Student: The target is Poly24_46580, a UPF0235 protein from Pirellulaceae, and the site is a patch of helices and neighbouring loops. The binder is a nanobody.

Target sequence: MIETTPRENQLIFAIHVSAGSRRNEVGGQHDGALRVAVTQAPEKGKANAAIIKLLAKTLGISKSQLEIISGDTHRRKTIAASQIDPHEIDQQLQTLSTKG

Starting nanobody: QVQLVESGGGLVQAGGSLRLSCAASGFTISDYRMAWFRRAPGKEREFVAAIKGRAGFTFYADSVKGRFTISRDHAKNTVSLQMNSLRPEDTAVYYCAAGSFGIISSSGAEYYKYWGQGTRVTVSA

Predicted starting complex, target first:
């Protein structure tokens, strides 16, 4: 189960990141955070940009609707999804948390 | 030029099934939120179902949950609506719609830019 915090037209949630992975993947959970793997090296700019791109494509929203709001340098990152329906995105995240 | 063309409507008895299809041209459906809406005579357009994202997340109006299934075929660039256990209140013109990124909600008709001309479904008692 992914821990989420709803706001007006916004959803806050955590991800657990694996950089330098063999494949880009989203699915499963680690301690309430959604698992996200990217092939890019762990250099902050490269991995963070790839994470946002992958999440946006997976969730079916624009990259501009996603922001890393804390944990820029950590495996566990806090994400804000903005200008979205928080119930809709929460449902998507819980569906993803069971894949794996 | 973006175009959505629905097909598969017709007359069916209550309890029956129909499968609607929506052929999209001028864009790739995987890049869009795709939806079905319907308009019954004398009523406002109402949300039926949507599908979005790489993983194919689906959303349904409560009135059709468990009876209707939205799906898409990326190779054919089509979206389908399988309608089972049809009821007379499902009688409507069914519209395929496409919305780009930046949509707040799947269920709001105002968030969809492209619309088909509709296909008529009549469910007799």
């Amino acid at each position: 189960m992914i821990e989420t915090t709803p706001r007006e037209n916004q959803l806050i949630f955590a991800i657990h990141v694996s950089a330098g992975s063999r494949r880009n993947e989203v699915g499963g959970q680690h301690d309430g955070a959604l698992r996200v793997a990217v092939t890019q090296a762990p250099e902050k700019g490269k991995a963070n940009a790839a994470i946002i791109k992958l999440l946006a494509k997976t969730l079916g929203i624009s990259k501009s609707q996603l922001e890393i709001i804390s944990g820029d340098t950590h495996r566990r990152k806090t994400i804000a999804a903005s200008q979205i329906d928080p119930h809709e995105i929460d449902q998507q995240l819980q569906t993803l948390s069971t894949k794996g | 030029q973006v175009q959505l063309v629905e097909s598969g409507g017709g007359l069916v008895q209550a309890g029956g099934s129909l499968r609607l299809s929506c052929a999209a041209s001028g864009f790739t459906i995987s890049d869009y939120r795709m939806a079905w809406f319907r308009r019954a005579p004398g009523k406002e357009r109402e949300f039926v179902a949507a599908i979005k994202g790489r993983a194919g997340f689906t959303f349904y109006a409560d009135s059709v949950k468990g009876r209707f299934t939205i799906s898409r075929d990326h190779a054919k660039n089509t979206v389908s609506l399988q309608m089972n256990s049809l009821r007379p209140e499902d009688t409507a013109v069914y519209y395929c719609a496409a919305g780009s990124f930046g949509i707040i909600s799947s269920s709001g008709a105002e968030y969809y830019k492209y619309w088909g001309q509709g296909t008529r479904v009549t469910v007799s008692a």

How do they meet?

Tutor: Every structure and binding effect here is computed rather than measured, so however plausible, each remains a prediction. Numbering runs sequentially along each chain, with no antibody scheme.

The target's helical Glu88 forms salt bridges with the binder's Arg33 in CDR1 and Lys52 in CDR2. Also in CDR2, Phe57 and Phe59 lie against the target helix running through Glu88 to Leu96, while Arg54 meets the target's Lys57. In CDR3, Phe101 rests on the target's Gly60 and Ile61, Ile104 pairs backbones with the target's Asp85, and Ser106 hydrogen-bonds to Glu88.

Student: What happens with the binder's Phe57 to Trp?

Tutor: That replacement is predicted to boost binding. Trp keeps the Phe ring's contacts with the target's Gln92, Thr95 and Leu96 and adds a hydrogen bond to the backbone of target Thr58. Its larger ring carries an NH donor, which probably suits a patch offering both packing surface and a backbone carbonyl. The binder's Arg54 lets go of target Lys57, and its Lys52 stops packing against Glu88, but this mutant becomes the best design so far.

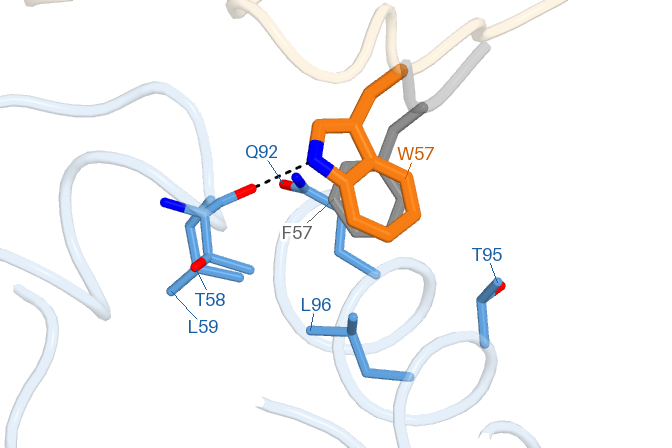
Phe57 to Trp, with the old side chain gray, the new one orange, and target residues Thr58, Leu59, Gln92, Thr95 and Leu96 blue. Here and below, any dashes link polar atoms that lie close in one sampled model; some don't hold up in repeat predictions, and the text doesn't count them.

Student: And Ser105 to His, in CDR3?

Tutor: This is predicted to diminish binding. In the best design so far, Ser105 nestles against the target's loop residue Asp85 and hydrogen-bonds to it. His only grazes Asp85, and the backbone bond from binder Ser106 to target Glu88 disappears. A new contact between binder Ile104 and target Asn9 apparently does not compensate, so Ser stays.

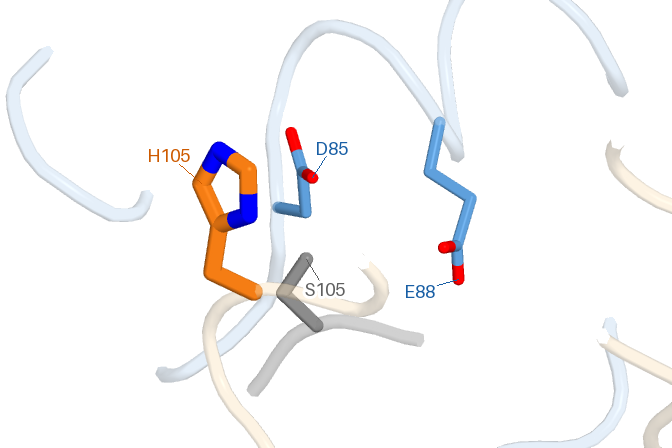
Ser105 to His, beside the target's Asp85 and Glu88.

Student: What about Phe59 to Lys in CDR2?

Tutor: Lys is predicted to diminish binding greatly. Phe59 lies across the target's Glu88, Gln91 and Gln92, whereas the mutant cannot be placed reliably, so its contacts are unknown. A flexible, charged chain may be a poor substitute for a flat ring, even near a glutamate. Phe is kept.

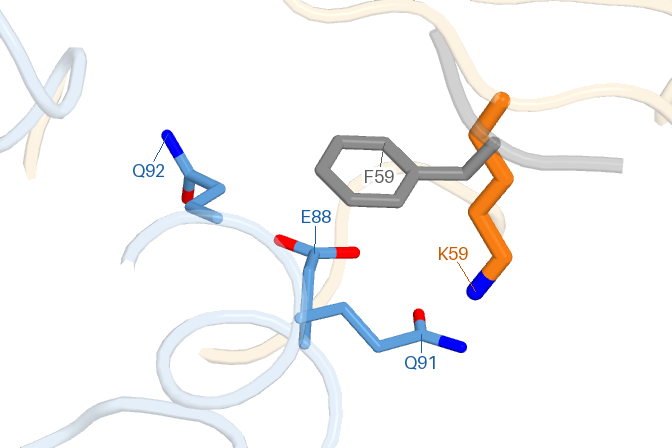
Phe59 to Lys, with the target's Glu88, Gln91 and Gln92.

Student: How does the binder's Ser105 to Arg fare?

Tutor: It is predicted to leave binding about unchanged. Arg still leans on the target's Asp85 but lacks serine's hydrogen bond. Its positive charge near that carboxylate might offset the loss, though no salt bridge appears. The replacement is not carried forward.

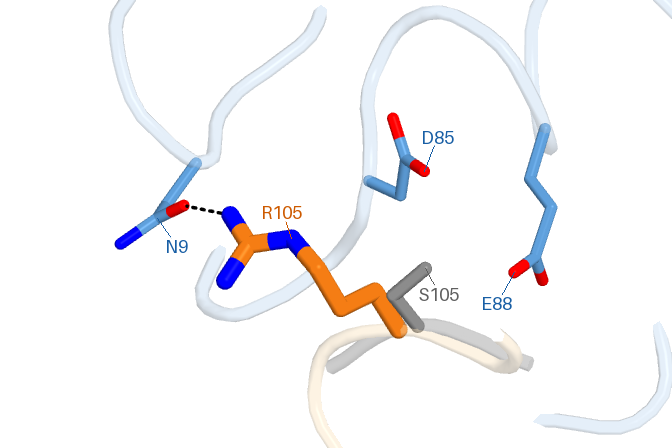
Ser105 to Arg, with the target's Asn9, Asp85 and Glu88.

Student: What does Arg54 to Tyr do in CDR2?

Tutor: It is predicted to boost binding. Neither Arg nor Tyr holds a steady contact with the target at this stage, so the contacts do not explain the gain. Tyr54 joins Trp57 in the best design so far.

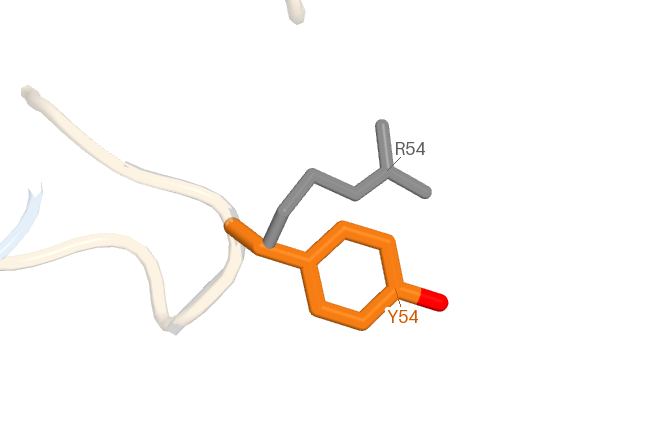
Arg54 to Tyr, with no target residue near enough to be drawn.

Student: And the binder's Ser105 to Asn?

Tutor: That is predicted to diminish binding sharply. Asn stays against the target's Asp85 but loses the hydrogen bond. Arg loses it too with little effect, so that bond alone cannot account for the drop. Ser remains.

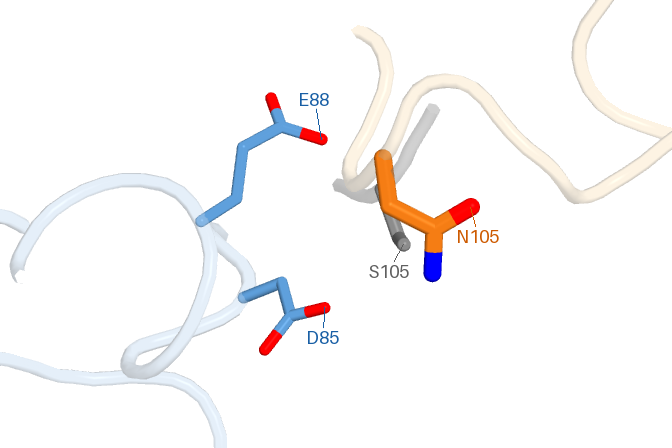
Ser105 to Asn, near the target's Asp85 and Glu88.

Student: Next door in CDR3, what about Ser106 to Asp?

Tutor: Asp is predicted to diminish binding severely. Ser106 hydrogen-bonds to the target's Glu88 through both backbone and side chain. The mutant has no trustworthy bound arrangement, but repulsion between neighbouring carboxylates is a reasonable inference. Ser106 is retained.

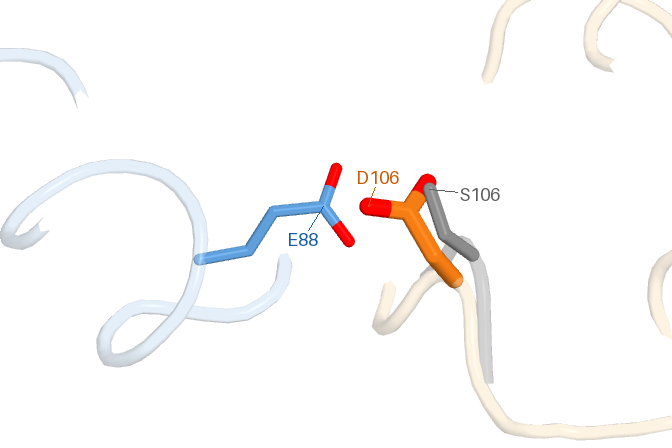
Ser106 to Asp, laid onto the earlier design's pose beside the target's Glu88.

Student: What comes of the binder's Phe59 to Tyr?

Tutor: The added hydroxyl is predicted to diminish binding greatly. Tyr still touches the target's Glu88 and gains a hydrogen bond to Gln92, but gives up packing against Gln91 and Gln92. A backbone bond from binder Gly102 to target Gln65 also goes. Accommodating the hydroxyl may shift the binder, so that the new bond costs more than it returns. Phe stays.

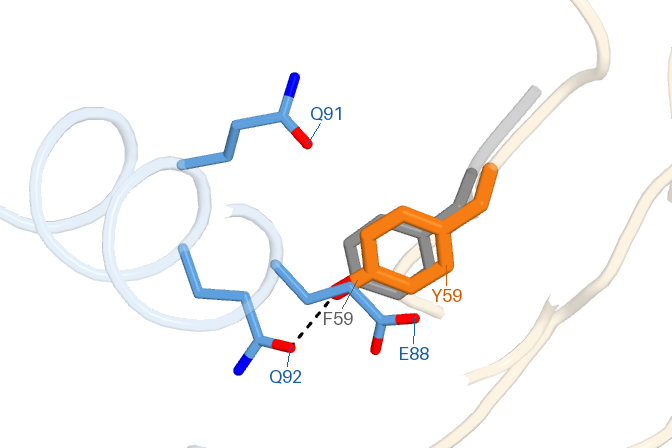
Phe59 to Tyr, alongside the target's Glu88, Gln91 and Gln92.

Student: And Ala55 to Tyr, in CDR2?

Tutor: This mutant is predicted to boost binding. Ala has no lasting contact with the target, while Tyr reaches the target's helical Thr58. The ring probably covers surface that a methyl group cannot reach. The best design so far now carries Tyr54, Tyr55 and Trp57.

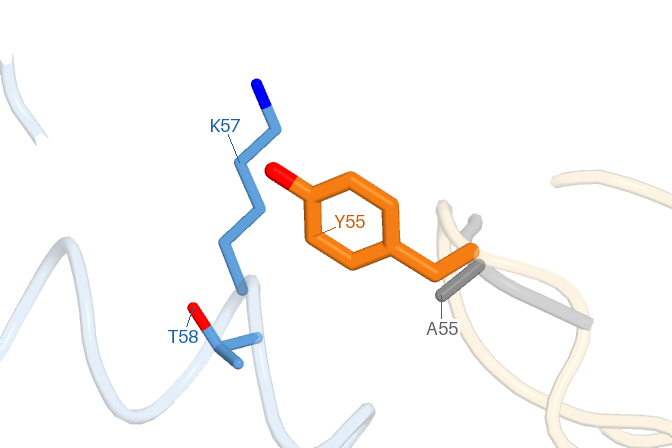
Ala55 to Tyr, with the target's Lys57 and Thr58.

Student: At that same position, what about Tyr55 to Pro?

Tutor: Pro is predicted to diminish binding steeply. The contact with target Thr58 vanishes, and binder Phe59 comes off target Gln91, although the binder's Lys52 and Phe101 now touch target Gly60. Besides removing the aromatic ring, proline restricts the backbone and may reshape CDR2. Tyr55 is kept.

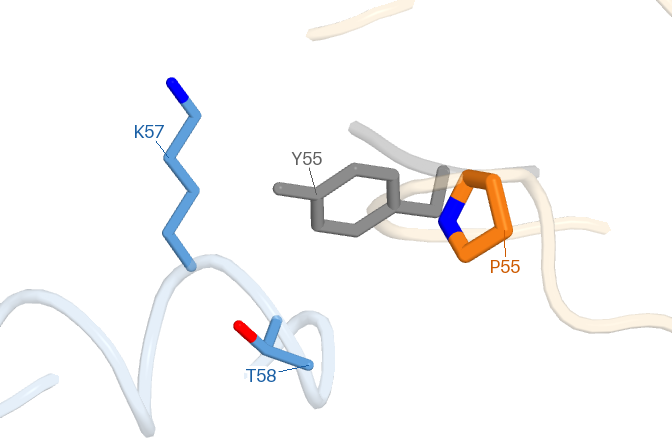
Tyr55 to Pro, beside the target's Lys57 and Thr58.

Student: How about the binder's Trp57 to Leu?

Tutor: That is predicted to diminish binding by a wide margin. Trp spans the target's Gln92, Thr95 and Leu96 and bonds to the backbone of target Thr58. The mutant's placement is too uncertain to read contacts from. Leu is hydrophobic but smaller and has no side-chain donor, which suggests that greasiness alone is insufficient. Trp remains.

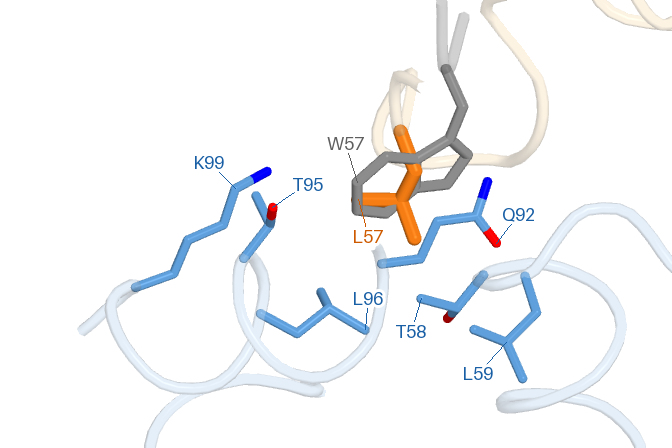
Trp57 to Leu, among the target's Thr58, Leu59, Gln92, Thr95, Leu96 and Lys99.

Student: And the binder's Phe59 to Asn?

Tutor: Asn is predicted to diminish binding greatly. Where Phe covers the target's Glu88, Gln91 and Gln92, Asn merely brushes Glu88. In CDR3, Gly102 loses its bond to target Gln65, and Ser105 loses its hold on target Asp85. Glutamate and glutamine have hydrocarbon stems beneath their polar tips, and a ring probably covers these better than a short amide. Phe is retained.

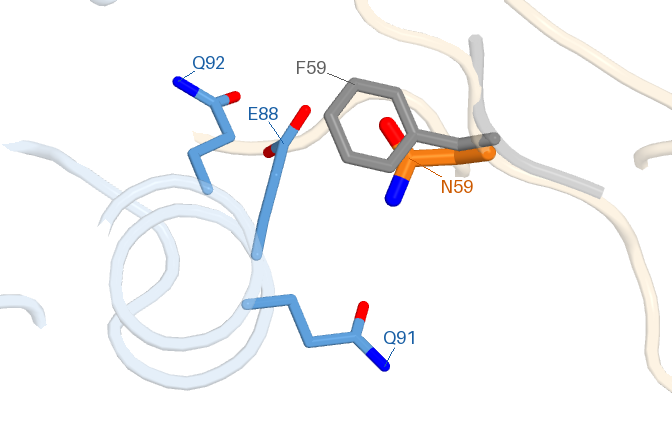
Phe59 to Asn, with the target's Glu88, Gln91 and Gln92.

Student: What does Phe59 to Tyr do now that the binder has Tyr55?

Tutor: Again it is predicted to diminish binding sharply. This time Tyr rests against the target's Gln92 as well as Glu88, and hydrogen-bonds to Gln92. The Gln91 contact is still lost, as is the bond from binder Gly102 to target Gln65. The hydroxyl seems to fit poorly in either background, so Phe stays.

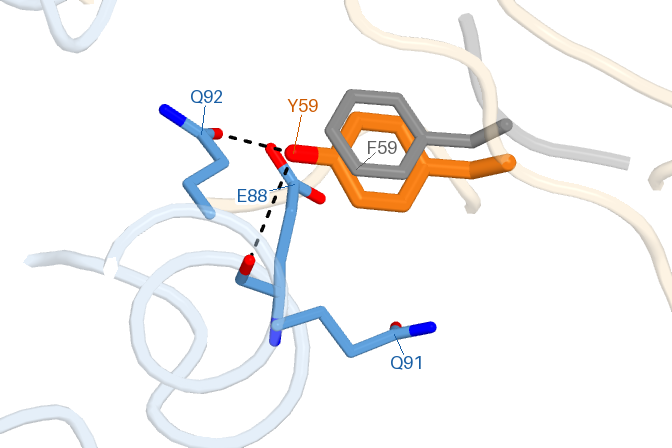
Phe59 to Tyr, next to the target's Glu88, Gln91 and Gln92.

Student: What about the binder's Trp57 to Ser?

Tutor: This replacement is predicted to diminish binding heavily. Ser touches and hydrogen-bonds to the target's Gln92, but misses its Thr95, Leu96 and Thr58 backbone. Elsewhere, binder Tyr54 pairs backbones with target Lys57, binder Tyr55 reaches target Leu96, and the backbone of the binder's own Thr58 bonds to target Gln91, while binder Ser105 stops packing against Asp85. The rearrangement apparently cannot make up for the large ring, and Trp is kept.

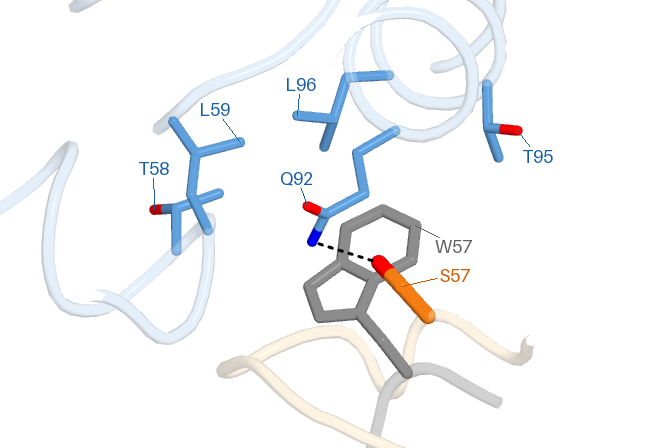
Trp57 to Ser, with the target's Thr58, Leu59, Gln92, Thr95 and Leu96.

Student: And Ser107 to Ala in CDR3?

Tutor: Binding is predicted to stay much the same. Ser107 only skims the target's Asp85, and Ala makes no persistent contact, so the hydroxyl probably contributes little. Binder Phe101 picks up a contact with target Gly60, but the replacement is not adopted.

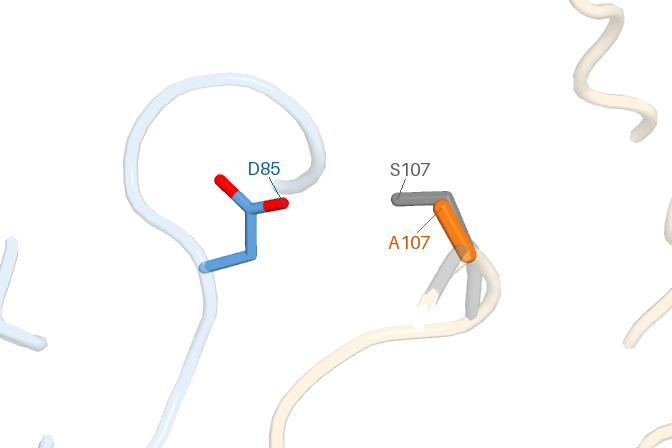
Ser107 to Ala, near the target's Asp85.

Student: How does the binder's Ser106 to Asn turn out?

Tutor: It is predicted to diminish binding greatly. Asn still hydrogen-bonds to the target's Glu88, but the backbone bond is gone. Binder Phe59 also leaves target Gln91, and the binder's Gly102 and Ser105 lose their bonds to target Gln65 and Asp85. Since neutral Asn fares badly, as Asp does, size probably matters here apart from charge. Ser stays.

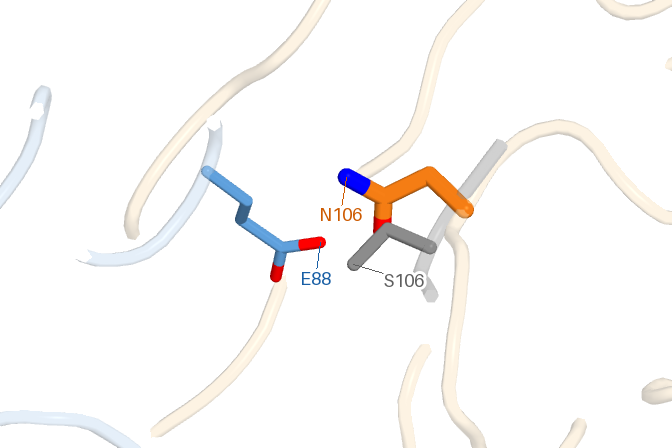
Ser106 to Asn, beside the target's Glu88.

Student: Which design ranks highest overall?

Tutor: The one combining Arg54 to Tyr, Ala55 to Tyr and Phe57 to Trp, all in CDR2. Together they are predicted to boost binding greatly over the start, and the interface is modelled with confidence. In this complex, binder Tyr54 lies against target Lys57, a contact not evident when that replacement first appears.

Its sequence is: QVQLVESGGGLVQAGGSLRLSCAASGFTISDYRMAWFRRAPGKEREFVAAIKGYYGWTFYADSVKGRFTISRDHAKNTVSLQMNSLRPEDTAVYYCAAGSFGIISSSGAEYYKYWGQGTRVTVSA

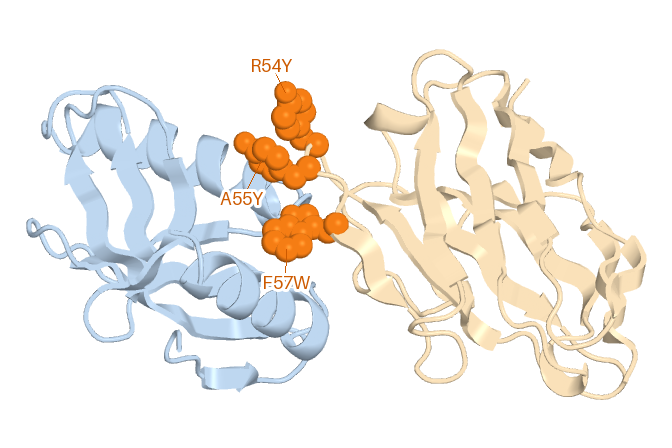
The whole final complex, with the target pale blue, the binder pale orange, and the side chains that differ from the start as orange spheres.

Student: So what does this target want from a binder?

Tutor: The predictions favor an aromatic CDR2 against the target's helices. Binder position 57 does best with Trp, which combines broad packing on the target's Gln92, Thr95 and Leu96 with a bond to its Thr58 backbone. Binder position 59 favors plain Phe across the target's Glu88, Gln91 and Gln92. Tyr suits binder positions 54 and 55, beside target Lys57 and Thr58, though the reason at 54 is less clear.

They also favor keeping the polar network around the target's Glu88 and Asp85, with a small Ser at binder position 106 and Ser at 105, where Arg is tolerated. Position 107 accepts Ala. The salt bridges from binder Arg33 and Lys52 and the backbone pairing of Ile104 are present in both the starting and final designs, though no mutant tests them.

In the binder, the predictions argue against Leu or Ser at 57, Lys, Asn or even Tyr at 59, Pro at 55, His or Asn at 105, and Asp or Asn at 106. At 57 and 59, they favor a new hydrogen bond only when the ring's existing packing survives.